# Minibinder changes against BofC

The target is the intercompartmental signaling factor BofC from Anaerobacillus.

Target sequence: MATSLDNSLMRESINKGQIVIAAPVTATVQVVDPKTVRVILARIYLDGEISEEIVEETILSMEDFWAEYAEWDLIDQDEAQVVFQQRVDDISPLLKINGYFGISQEGTLNIYEGKPSEEKVIQSFFQINMKKLKSHQQQELEKGIPVISRDRYEEVLKMYKKYARHEM

Starting binder sequence: MRRPSDLPKEIEIKFGKYRMRVEMEEENGRIIYVQYLLRDDGEYEEINRGSADSREEVVREADDGFYEYLKRR

Predicted starting complex, target first:
């Protein structure tokens, strides 16, 4: 509603009505409407979980808009929506609360949502040579190792990386 | 850096199955916000509120608010 009519243009047209003959008027209507787009900011955590921040923005200058998001990766766009992406150097809150390292039947080190017995895989890393695991390490993986923090996430991956198998 | 006039009135946050809404208002160069979580019954529940200097900071504080909500469940 704010910009539907320009009264100054209408008034100028009326004041210049000295033309007696109804000549065709080539009207160039420049409708400079602020463009409203849905901006989606996707943040990808170390564990692969994605948080989406969704906001409507009114764009007055596309150049300024792109400059505002210059540090973001552009993933997708159309006339109504723009999707940007960034990586977060941390694990997600979902992982901190209920994430567990475990091992699959095929020997793959995974992170699960909840206990590994529920088989809700969030992220997969590498296959482990099960013959090289110590008994207590195998027990820990079968029970599930709580992730808890970024430091713990990296510590566990580093600890088990030395047992990784080559690809076949 | 100051961004008082560009502040949207609300942000939606989708994270897994969870949906949240953060309502914001600028006051004296600060942002006052309230964070709501959409419950399974369709009602919004306030889970966090605070103030911050930027929209980016509000989002980081909303992440913390979501984490604290998950701990309480």
């Amino acid at each position: 509603m704010a910009t539907s009519l320009d009264n100054s243009l209408m008034r100028e047209s009326i004041n210049k009505g000295q033309i007696v003959i109804a000549a065709p008027v080539t009207a160039t209507v420049q409708v400079v409407d602020p463009k409203t787009v849905r901006v989606i900011l996707a943040r990808i955590y170390l564990d692969g979980e994605i948080s989406e921040e969704i906001v409507e923005e009114t764009i007055l200058s596309m150049e300024d808009f792109w400059a505002e998001y210059a540090e973001w990766d552009l993933i997708d766009q159309d006339e109504a929506q723009v999707v940007f992406q960034q990586r977060v150097d941390d694990i997600s809150p979902l992982l901190k609360i209920n994430g567990y390292f475990g091992i699959s039947q095929e020997g793959t080190l995974n992170i699960y949502e909840g206990k590994p017995s529920e088989e809700k895989v969030i992220q997969s890393f590498f296959q482990i040579n099960m013959k090289k695991l110590k008994s207590h390490q195998q027990q820990e993986l079968e029970k599930g190792i709580p992730v808890i923090s970024r430091d713990r996430y990296e510590e566990v991956l580093k600890m088990y990386k030395k047992y990784a198998r080559h690809e076949m | 850096m100051r961004r008082p006039s560009d502040l949207p009135k609300e942000i939606e946050i989708k994270f897994g199955k969870y949906r949240m809404r953060v309502e914001m208002e600028e006051e004296n160069g600060r942002i006052i916000y309230v964070q709501y979580l959409l419950r399974d019954d369709g009602e919004y529940e306030e889970i966090n509120r605070g103030s911050a200097d930027s929209r980016e900071e509000v989002v980081r504080e909303a992440d913390d608010g979501f984490y604290e909500y998950l701990k309480r469940r």

Nobody measured binding here: every structure, contact and outcome below was computed by a structure prediction model.

## 1. P8E/E12I/I13V/K14S

The P8E/E12I/I13V/K14S variant was predicted to lose a large amount of affinity for the target, so the starting design remained the parent sequence. In the parent, the binder's loop residue P8 rested against target V55. On the first strand, E12 and K14 made backbone hydrogen bonds to target I54 and E52, and both side chains lay against I54. E8 lost the V55 contact, I12 kept only its contact with I54, and S14 lost both of K14's favorable interactions. V13, like I13, only grazed the target, and the whole pose shifted. Serine's small, polar side chain probably covered I54 poorly, but the four changes were not separated.

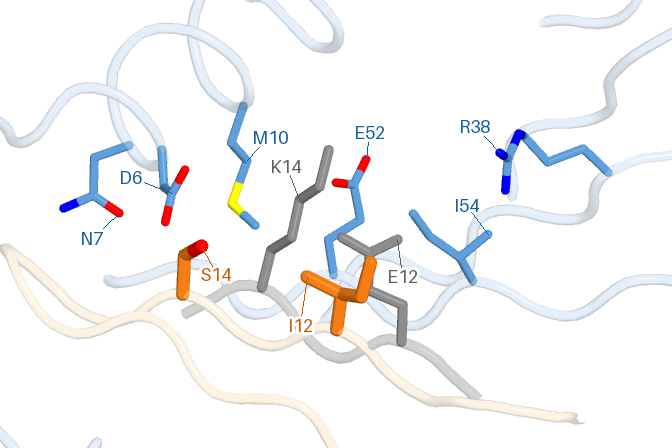
Close-up of K14S and E12I, with the old side chains in gray, the new ones in orange and target residues D6, N7, M10, R38, E52 and I54 in blue. In every panel, a dashed line is a polar contact in that particular model; some don't hold up in repeat predictions, and the text doesn't count them.

## 2. K14E/F15Y/D63M/L70V

Note re K14E/F15Y/D63M/L70V: the model left affinity for the target about as it was, and the parent sequence did not change. E14 kept the backbone bond to target E52 and the contact with I54, but put a negative charge near E52's own. Y15 lost F15's contacts with target Y45 and E49 while gaining hydrogen bonds to S92 and to the backbone of L94. On the binder's helix, M63 gave up D63's hydrogen bond to Y45 and touched P93 instead, and the shorter V70 kept I97 but not L94. The likeliest reading is that polar gains and losses roughly cancelled.

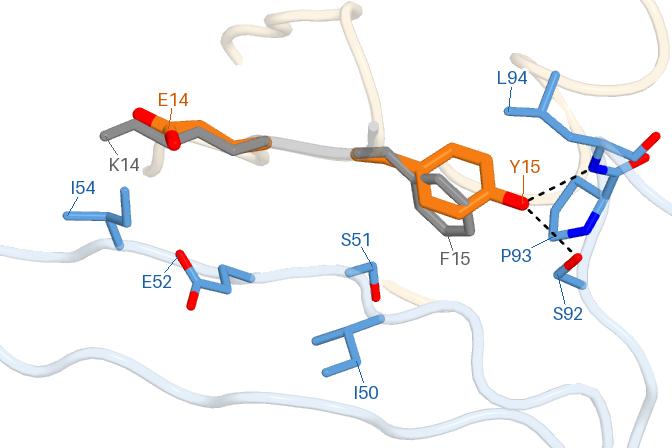
Close-up of F15Y and K14E, with target residues I50, S51, E52, I54, S92, P93 and L94.

## 3. P8E/K14H/L70M/K71R

Binding affinity following P8E/K14H/L70M/K71R turned out much lower in the prediction, and the parent sequence stayed in place. H14 preserved both the backbone bond to target E52 and the contact with I54. The losses lay elsewhere: E8 left V55 and sat near the like-charged target E57, M70 kept I97 but lost L94, and R71 no longer held K71's place against I97. Repulsion between E8 and E57 may have contributed, though no single change can be blamed.

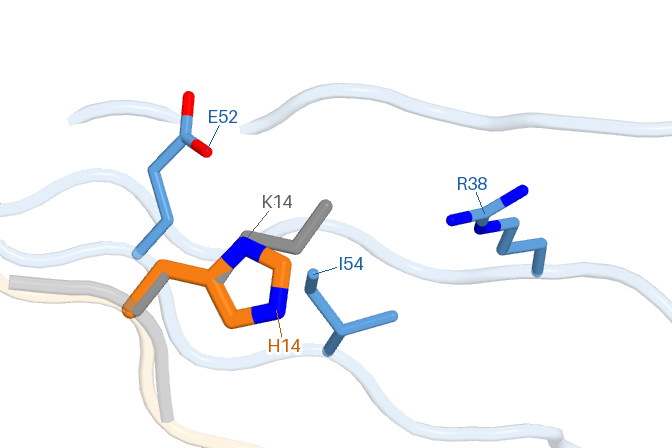
Close-up of K14H, with target residues R38, E52 and I54.

## 4. K14I

Binding to the target after K14I was predicted to be about unchanged, so K14 stayed in the parent sequence. This was a single change on the binder's first strand. K14 had sat near target R38, which is also positive, while its backbone bonded to E52 and its side chain covered I54. I14 kept the last two interactions and removed the like charge. Since the result barely moved, that repulsion was probably weak.

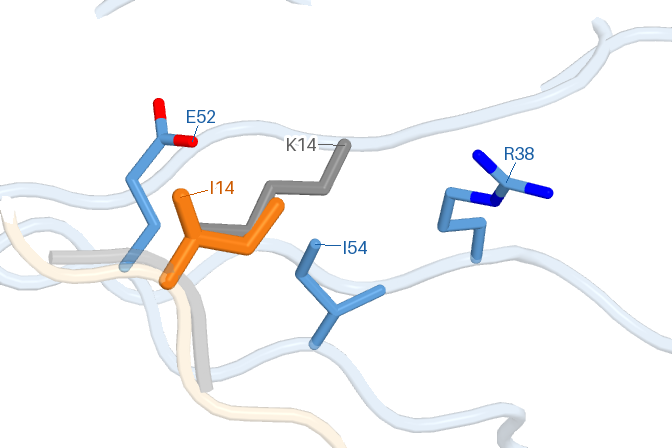
Close-up of K14I, with target residues R38, E52 and I54.

## 5. F15I

What F15I produced, where the target is concerned, was plainly tighter predicted binding, and I15 was carried forward into the parent sequence. F15, on the first strand, had touched target Y45, E49, S51, S92, P93 and L94. I15 kept only E49 and S51, while the binder's F66 picked up P93. A shorter contact list does not explain a gain. One possible reason is size: the smaller isoleucine may have relieved crowding and let the helix sit closer to P93.

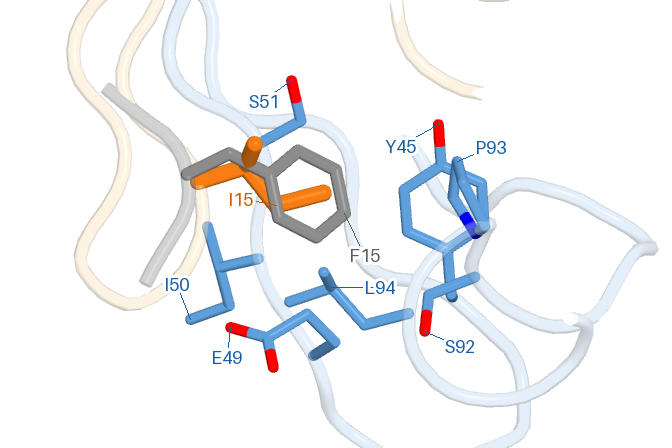
Close-up of F15I, with target residues Y45, E49, I50, S51, S92, P93 and L94.

## 6. P8L/I13H/K14L/I15Y

Consider P8L/I13H/K14L/I15Y. Relative to the parent sequence, the predicted affinity of this binder was lowered by a wide margin, and I15 was retained. In the parent, P8 met target V55, K14 met E52 and I54, I15 met E49 and S51, and I13 made only light contact with S51 and E52. The model did not settle on a trustworthy placement for the variant, so its new contacts cannot be read. The result therefore shows that the combination failed, not which residue caused it.

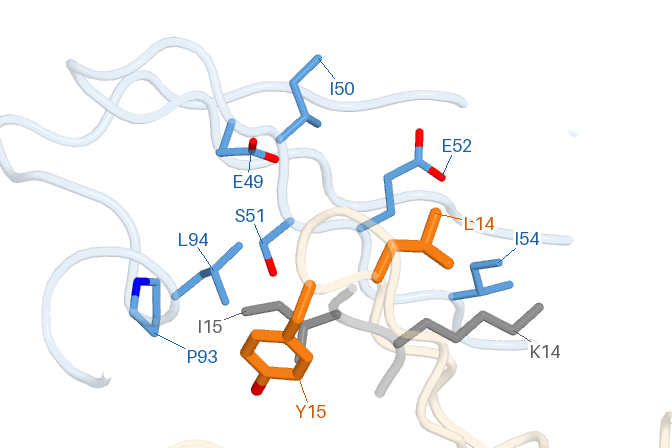
Close-up of I15Y and K14L, with target residues E49, I50, S51, E52, I54, P93 and L94.

## 7. L7P/I11V/A52G/K71R

The L7P/I11V/A52G/K71R variant was predicted to lose affinity for the target, and none of its changes entered the parent sequence. V11 still covered target E53 and V55, and R71 still reached I97. Neither residue 7, in a loop, nor residue 52, on the fourth strand, touched the target before or after. The helix did change: F66 lost P93 and L94, while Y67 gained L94 and lost K96. Proline is rigid and glycine flexible, so those two changes may have disturbed the binder's own fold, but this was not tested separately.

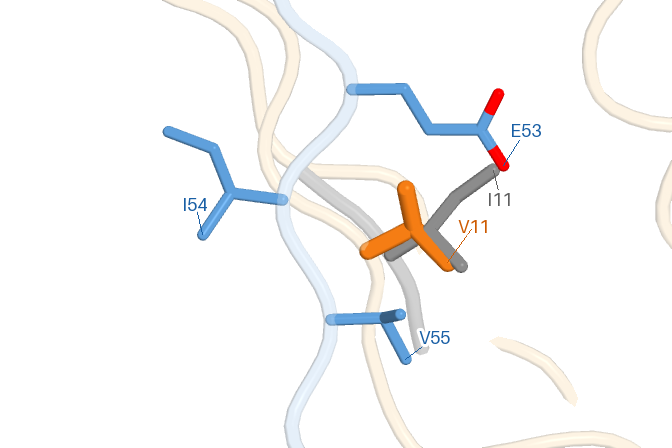
Close-up of I11V, with target residues E53, I54 and V55.

## 8. R19I

Note re R19I: the model left affinity for the target about as it was, and R19 stayed in the parent sequence. This second-strand residue had no lasting contact with the target as arginine, and none as isoleucine. Its distance from the interface is probably why exchanging a charged side chain for a greasy one mattered so little.

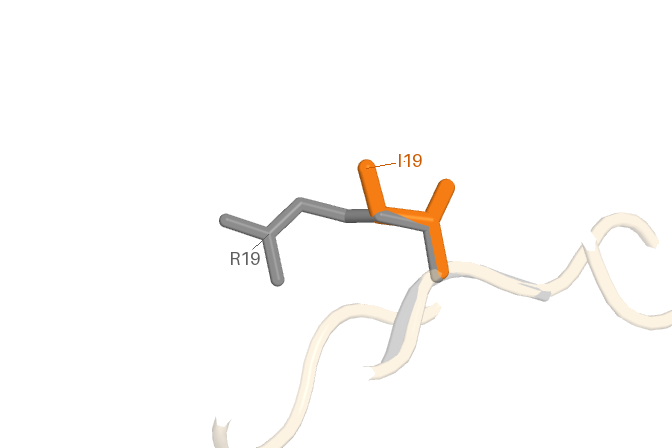
Close-up of R19I, where no target residue is close enough to be drawn.

## 9. K14I

Binding affinity following K14I turned out about unchanged in the prediction, this time with I15 beside it, and the parent sequence kept K14. The new side chain again lay against target I54, and the backbone bond to E52 held. The neighboring E12 lost its side-chain contact with I54. Isoleucine and lysine probably both have enough hydrocarbon to cover I54, which would make them near equivalents here.

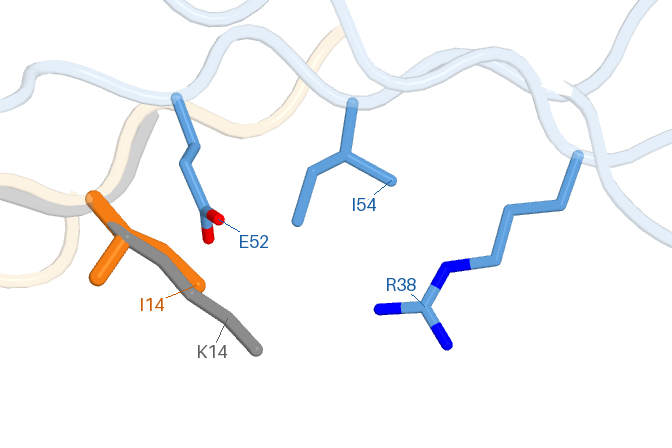
Close-up of K14I, with target residues R38, E52 and I54.

## 10. K14I/N48A/F66L/R73Q

Binding to the target after K14I/N48A/F66L/R73Q was predicted, tentatively, to be improved, and all four changes joined the parent sequence. I14 kept E52 and I54. L66 met target P93 and L94 more lightly than F66 had, and positions 48 and 73 touched nothing on the target in either form. Around them, I15 gained P93, V59 reached R43, and E56 formed a salt bridge with R43. In exchange, G16 lost a backbone hydrogen bond to E49, and Y67 and L70 left P93. The new pairing of opposite charges may have helped. K14I alone had been neutral, and the other three were never tried alone, so the credit stays with the set.

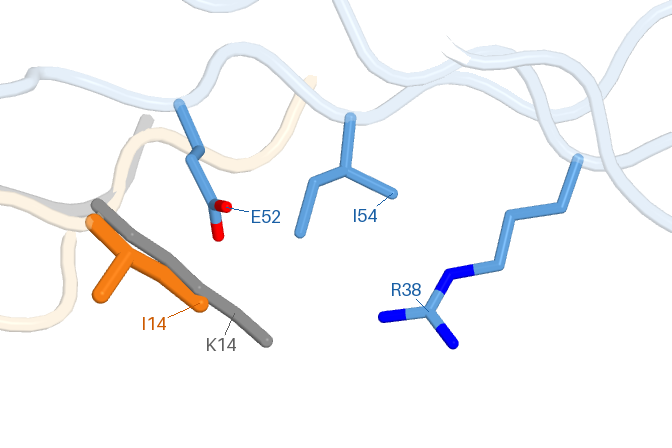
Close-up of K14I, with target residues R38, E52 and I54.

## 11. L70Y

What L70Y produced, where the target is concerned, was weaker predicted binding, so L70 stayed in the parent sequence. Both side chains reached target I97 from the binder's helix, and R55 even gained a salt bridge with E68. The contacts alone do not account for the loss. Tyrosine is bulkier and carries a polar hydroxyl, so it may have fitted less comfortably beside the greasy I97.

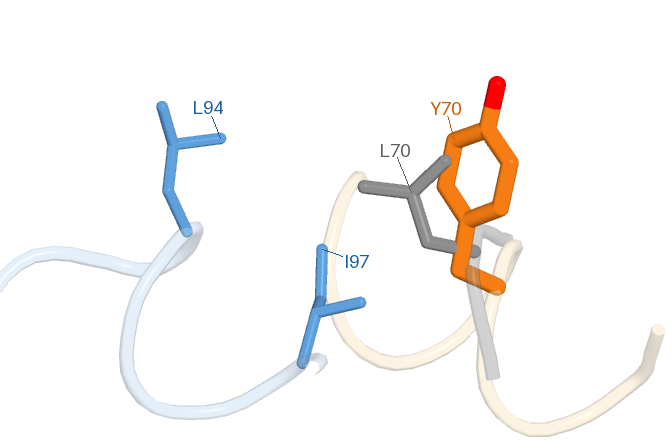
Close-up of L70Y, with target residues L94 and I97.

## 12. R2K

Consider R2K. Relative to the parent sequence, the predicted affinity of this binder was neither clearly raised nor lowered, and R2 was kept. R2, in the loop near the start of the chain, had formed salt bridges with target E57 and E68. K2 has the same charge but held neither. The bridges were probably worth little to the prediction.

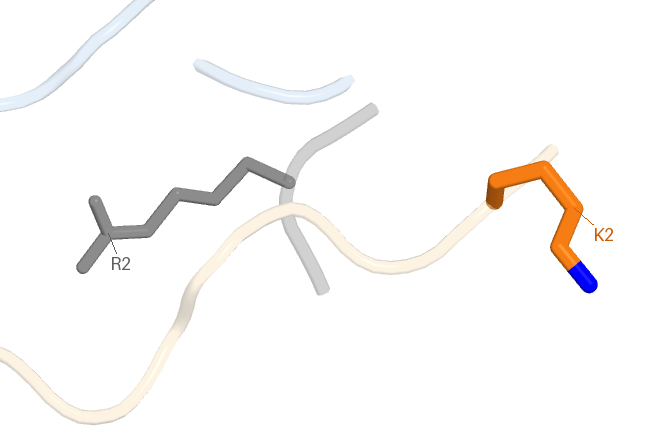
Close-up of R2K, with the old binder laid onto the new pose and no target residue close enough to be drawn.

## 13. E12L

The E12L variant was predicted to keep roughly the affinity of the parent sequence, which retained E12. Leucine preserved both the backbone hydrogen bond to target I54 and the side-chain contact with it. Glutamate's hydrocarbon portion may already have covered I54 well enough that a fully greasy side chain added little.

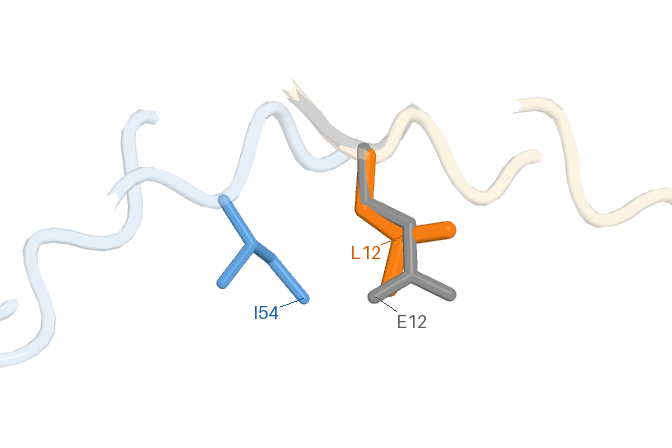
Close-up of E12L, with target residue I54.

## 14. I14R

Note re I14R: the model weakened affinity for the target, and I14 stayed in the parent sequence. R14 still bonded through its backbone to target E52 and still lay against I54, so the listed contacts do not show the cost. Arginine's bulk and charge may suit greasy I54 less well than isoleucine does. Charge alone is not a full answer, because lysine and isoleucine had scored alike here in earlier parents.

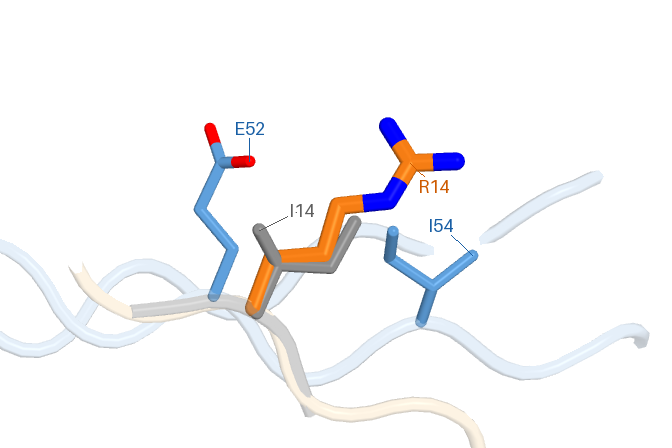
Close-up of I14R, with target residues E52 and I54.

## 15. E12Y

Binding affinity following E12Y turned out about unchanged in the prediction, and the parent sequence kept E12. Y12 held the backbone hydrogen bond to target I54 but lost the side-chain contact. The retained backbone bond, which does not depend on side-chain type, may be what matters more here.

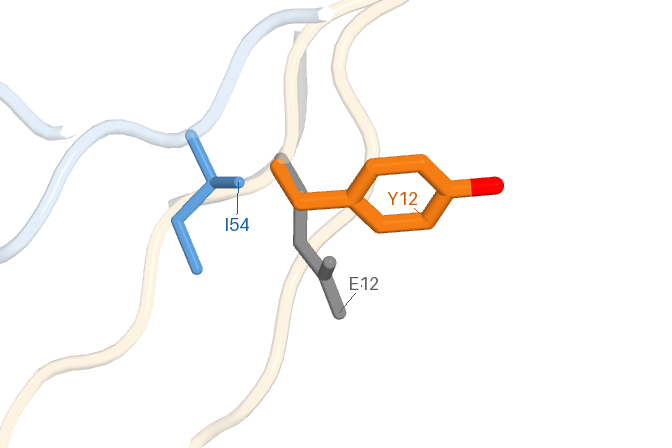
Close-up of E12Y, with target residue I54.

## 16. I15D

Binding to the target after I15D was predicted, tentatively, to be greatly reduced, so I15 stayed in the parent sequence. I15 had covered target E49, S51, P93 and L94. D15 kept only L94 and brought its negative charge close to that of E49. The helix also lost its hold on R43, through both E56 and V59. Like-charge repulsion and the loss of a greasy side chain offer a plausible reason.

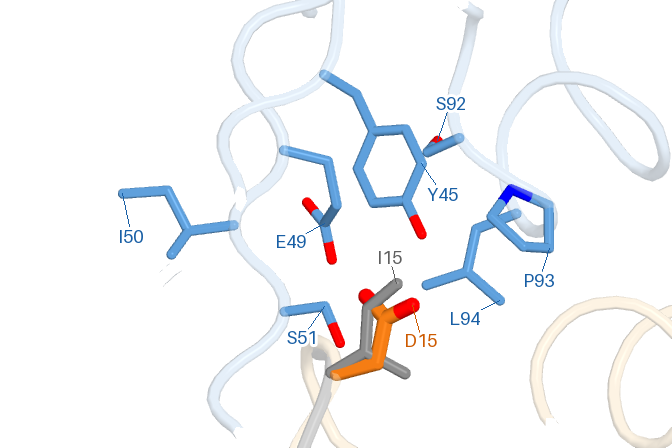
Close-up of I15D, with target residues Y45, E49, I50, S51, S92, P93 and L94.

## 17. L7Q/I11H/G16K/D63S

What L7Q/I11H/G16K/D63S produced, where the target is concerned, was much weaker predicted binding, and the parent sequence was left alone. H11 kept target E53 and V55 and added a hydrogen bond to E53. S63 kept P93 but lost D63's hydrogen bond to Y45. K16 made only slight contact, and Q7, like L7, made none. The pose shifted: P8 left V55, and I15 left P93 and L94. Losing those greasy contacts probably outweighed the new polar ones, but the responsible change is unknown.

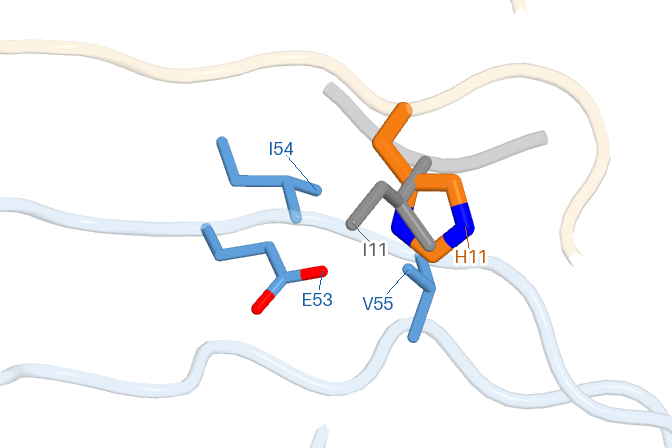
Close-up of I11H, with target residues E53, I54 and V55.

## 18. R2V

Consider R2V. Relative to the parent sequence, the predicted affinity of this binder was neither clearly raised nor lowered, and R2 remained. Valine cannot form the salt bridges R2 made with target E57 and E68, and it found no lasting contact of its own. As with K2, losing them cost little, which suggests that this end of the binder contributes weakly.

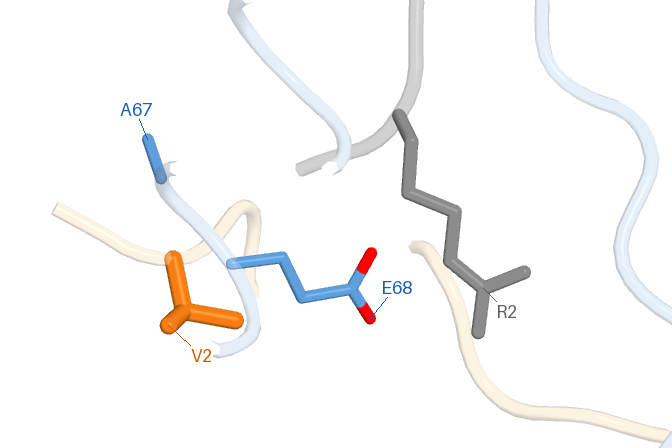
Close-up of R2V, with the old binder laid onto the new pose and target residues A67 and E68.

## The final design

The best design was the one from trial 10, carrying K14I, F15I, N48A, F66L and R73Q. It was predicted to bind far better than the starting sequence.

Final binder sequence: MRRPSDLPKEIEIIIGKYRMRVEMEEENGRIIYVQYLLRDDGEYEEIARGSADSREEVVREADDGLYEYLKRQ

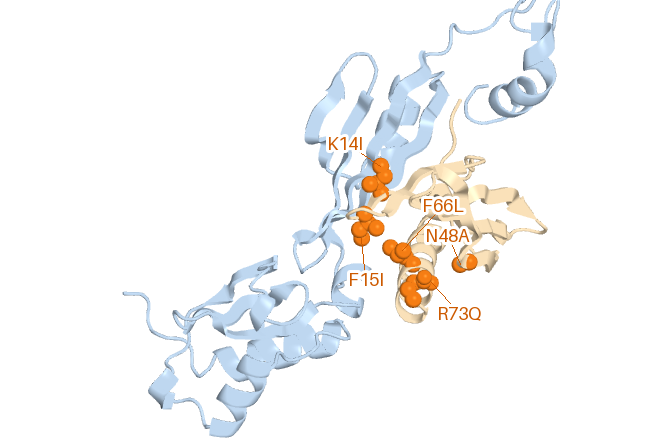
The whole final complex, with the target in pale blue, the binder in pale orange and the side chains that differ from the start as orange spheres.

## What this target wants from a binder

The predictions favor a first strand that pairs with the target's E52 and I54 through its backbone. Position 15 mattered most clearly: it favored isoleucine over phenylalanine, and aspartate, near target E49, was costly. Tyrosine there was tried only in combinations, one neutral and one poor. Position 14 favored isoleucine or lysine over arginine. Position 12 accepted glutamate, leucine or tyrosine when changed alone.

On the helix, position 70 favored leucine over tyrosine beside I97. E56, facing R43, and D63, bonded to Y45, look worth keeping, though neither was tested alone. P8 and I11 cover V55, and every combination that altered either one did worse, which is a reason for caution rather than proof. R2 appears free to vary, despite its salt bridges.

Above all, the predictions advise against placing negative charge near E49 and against changing several contact residues at once.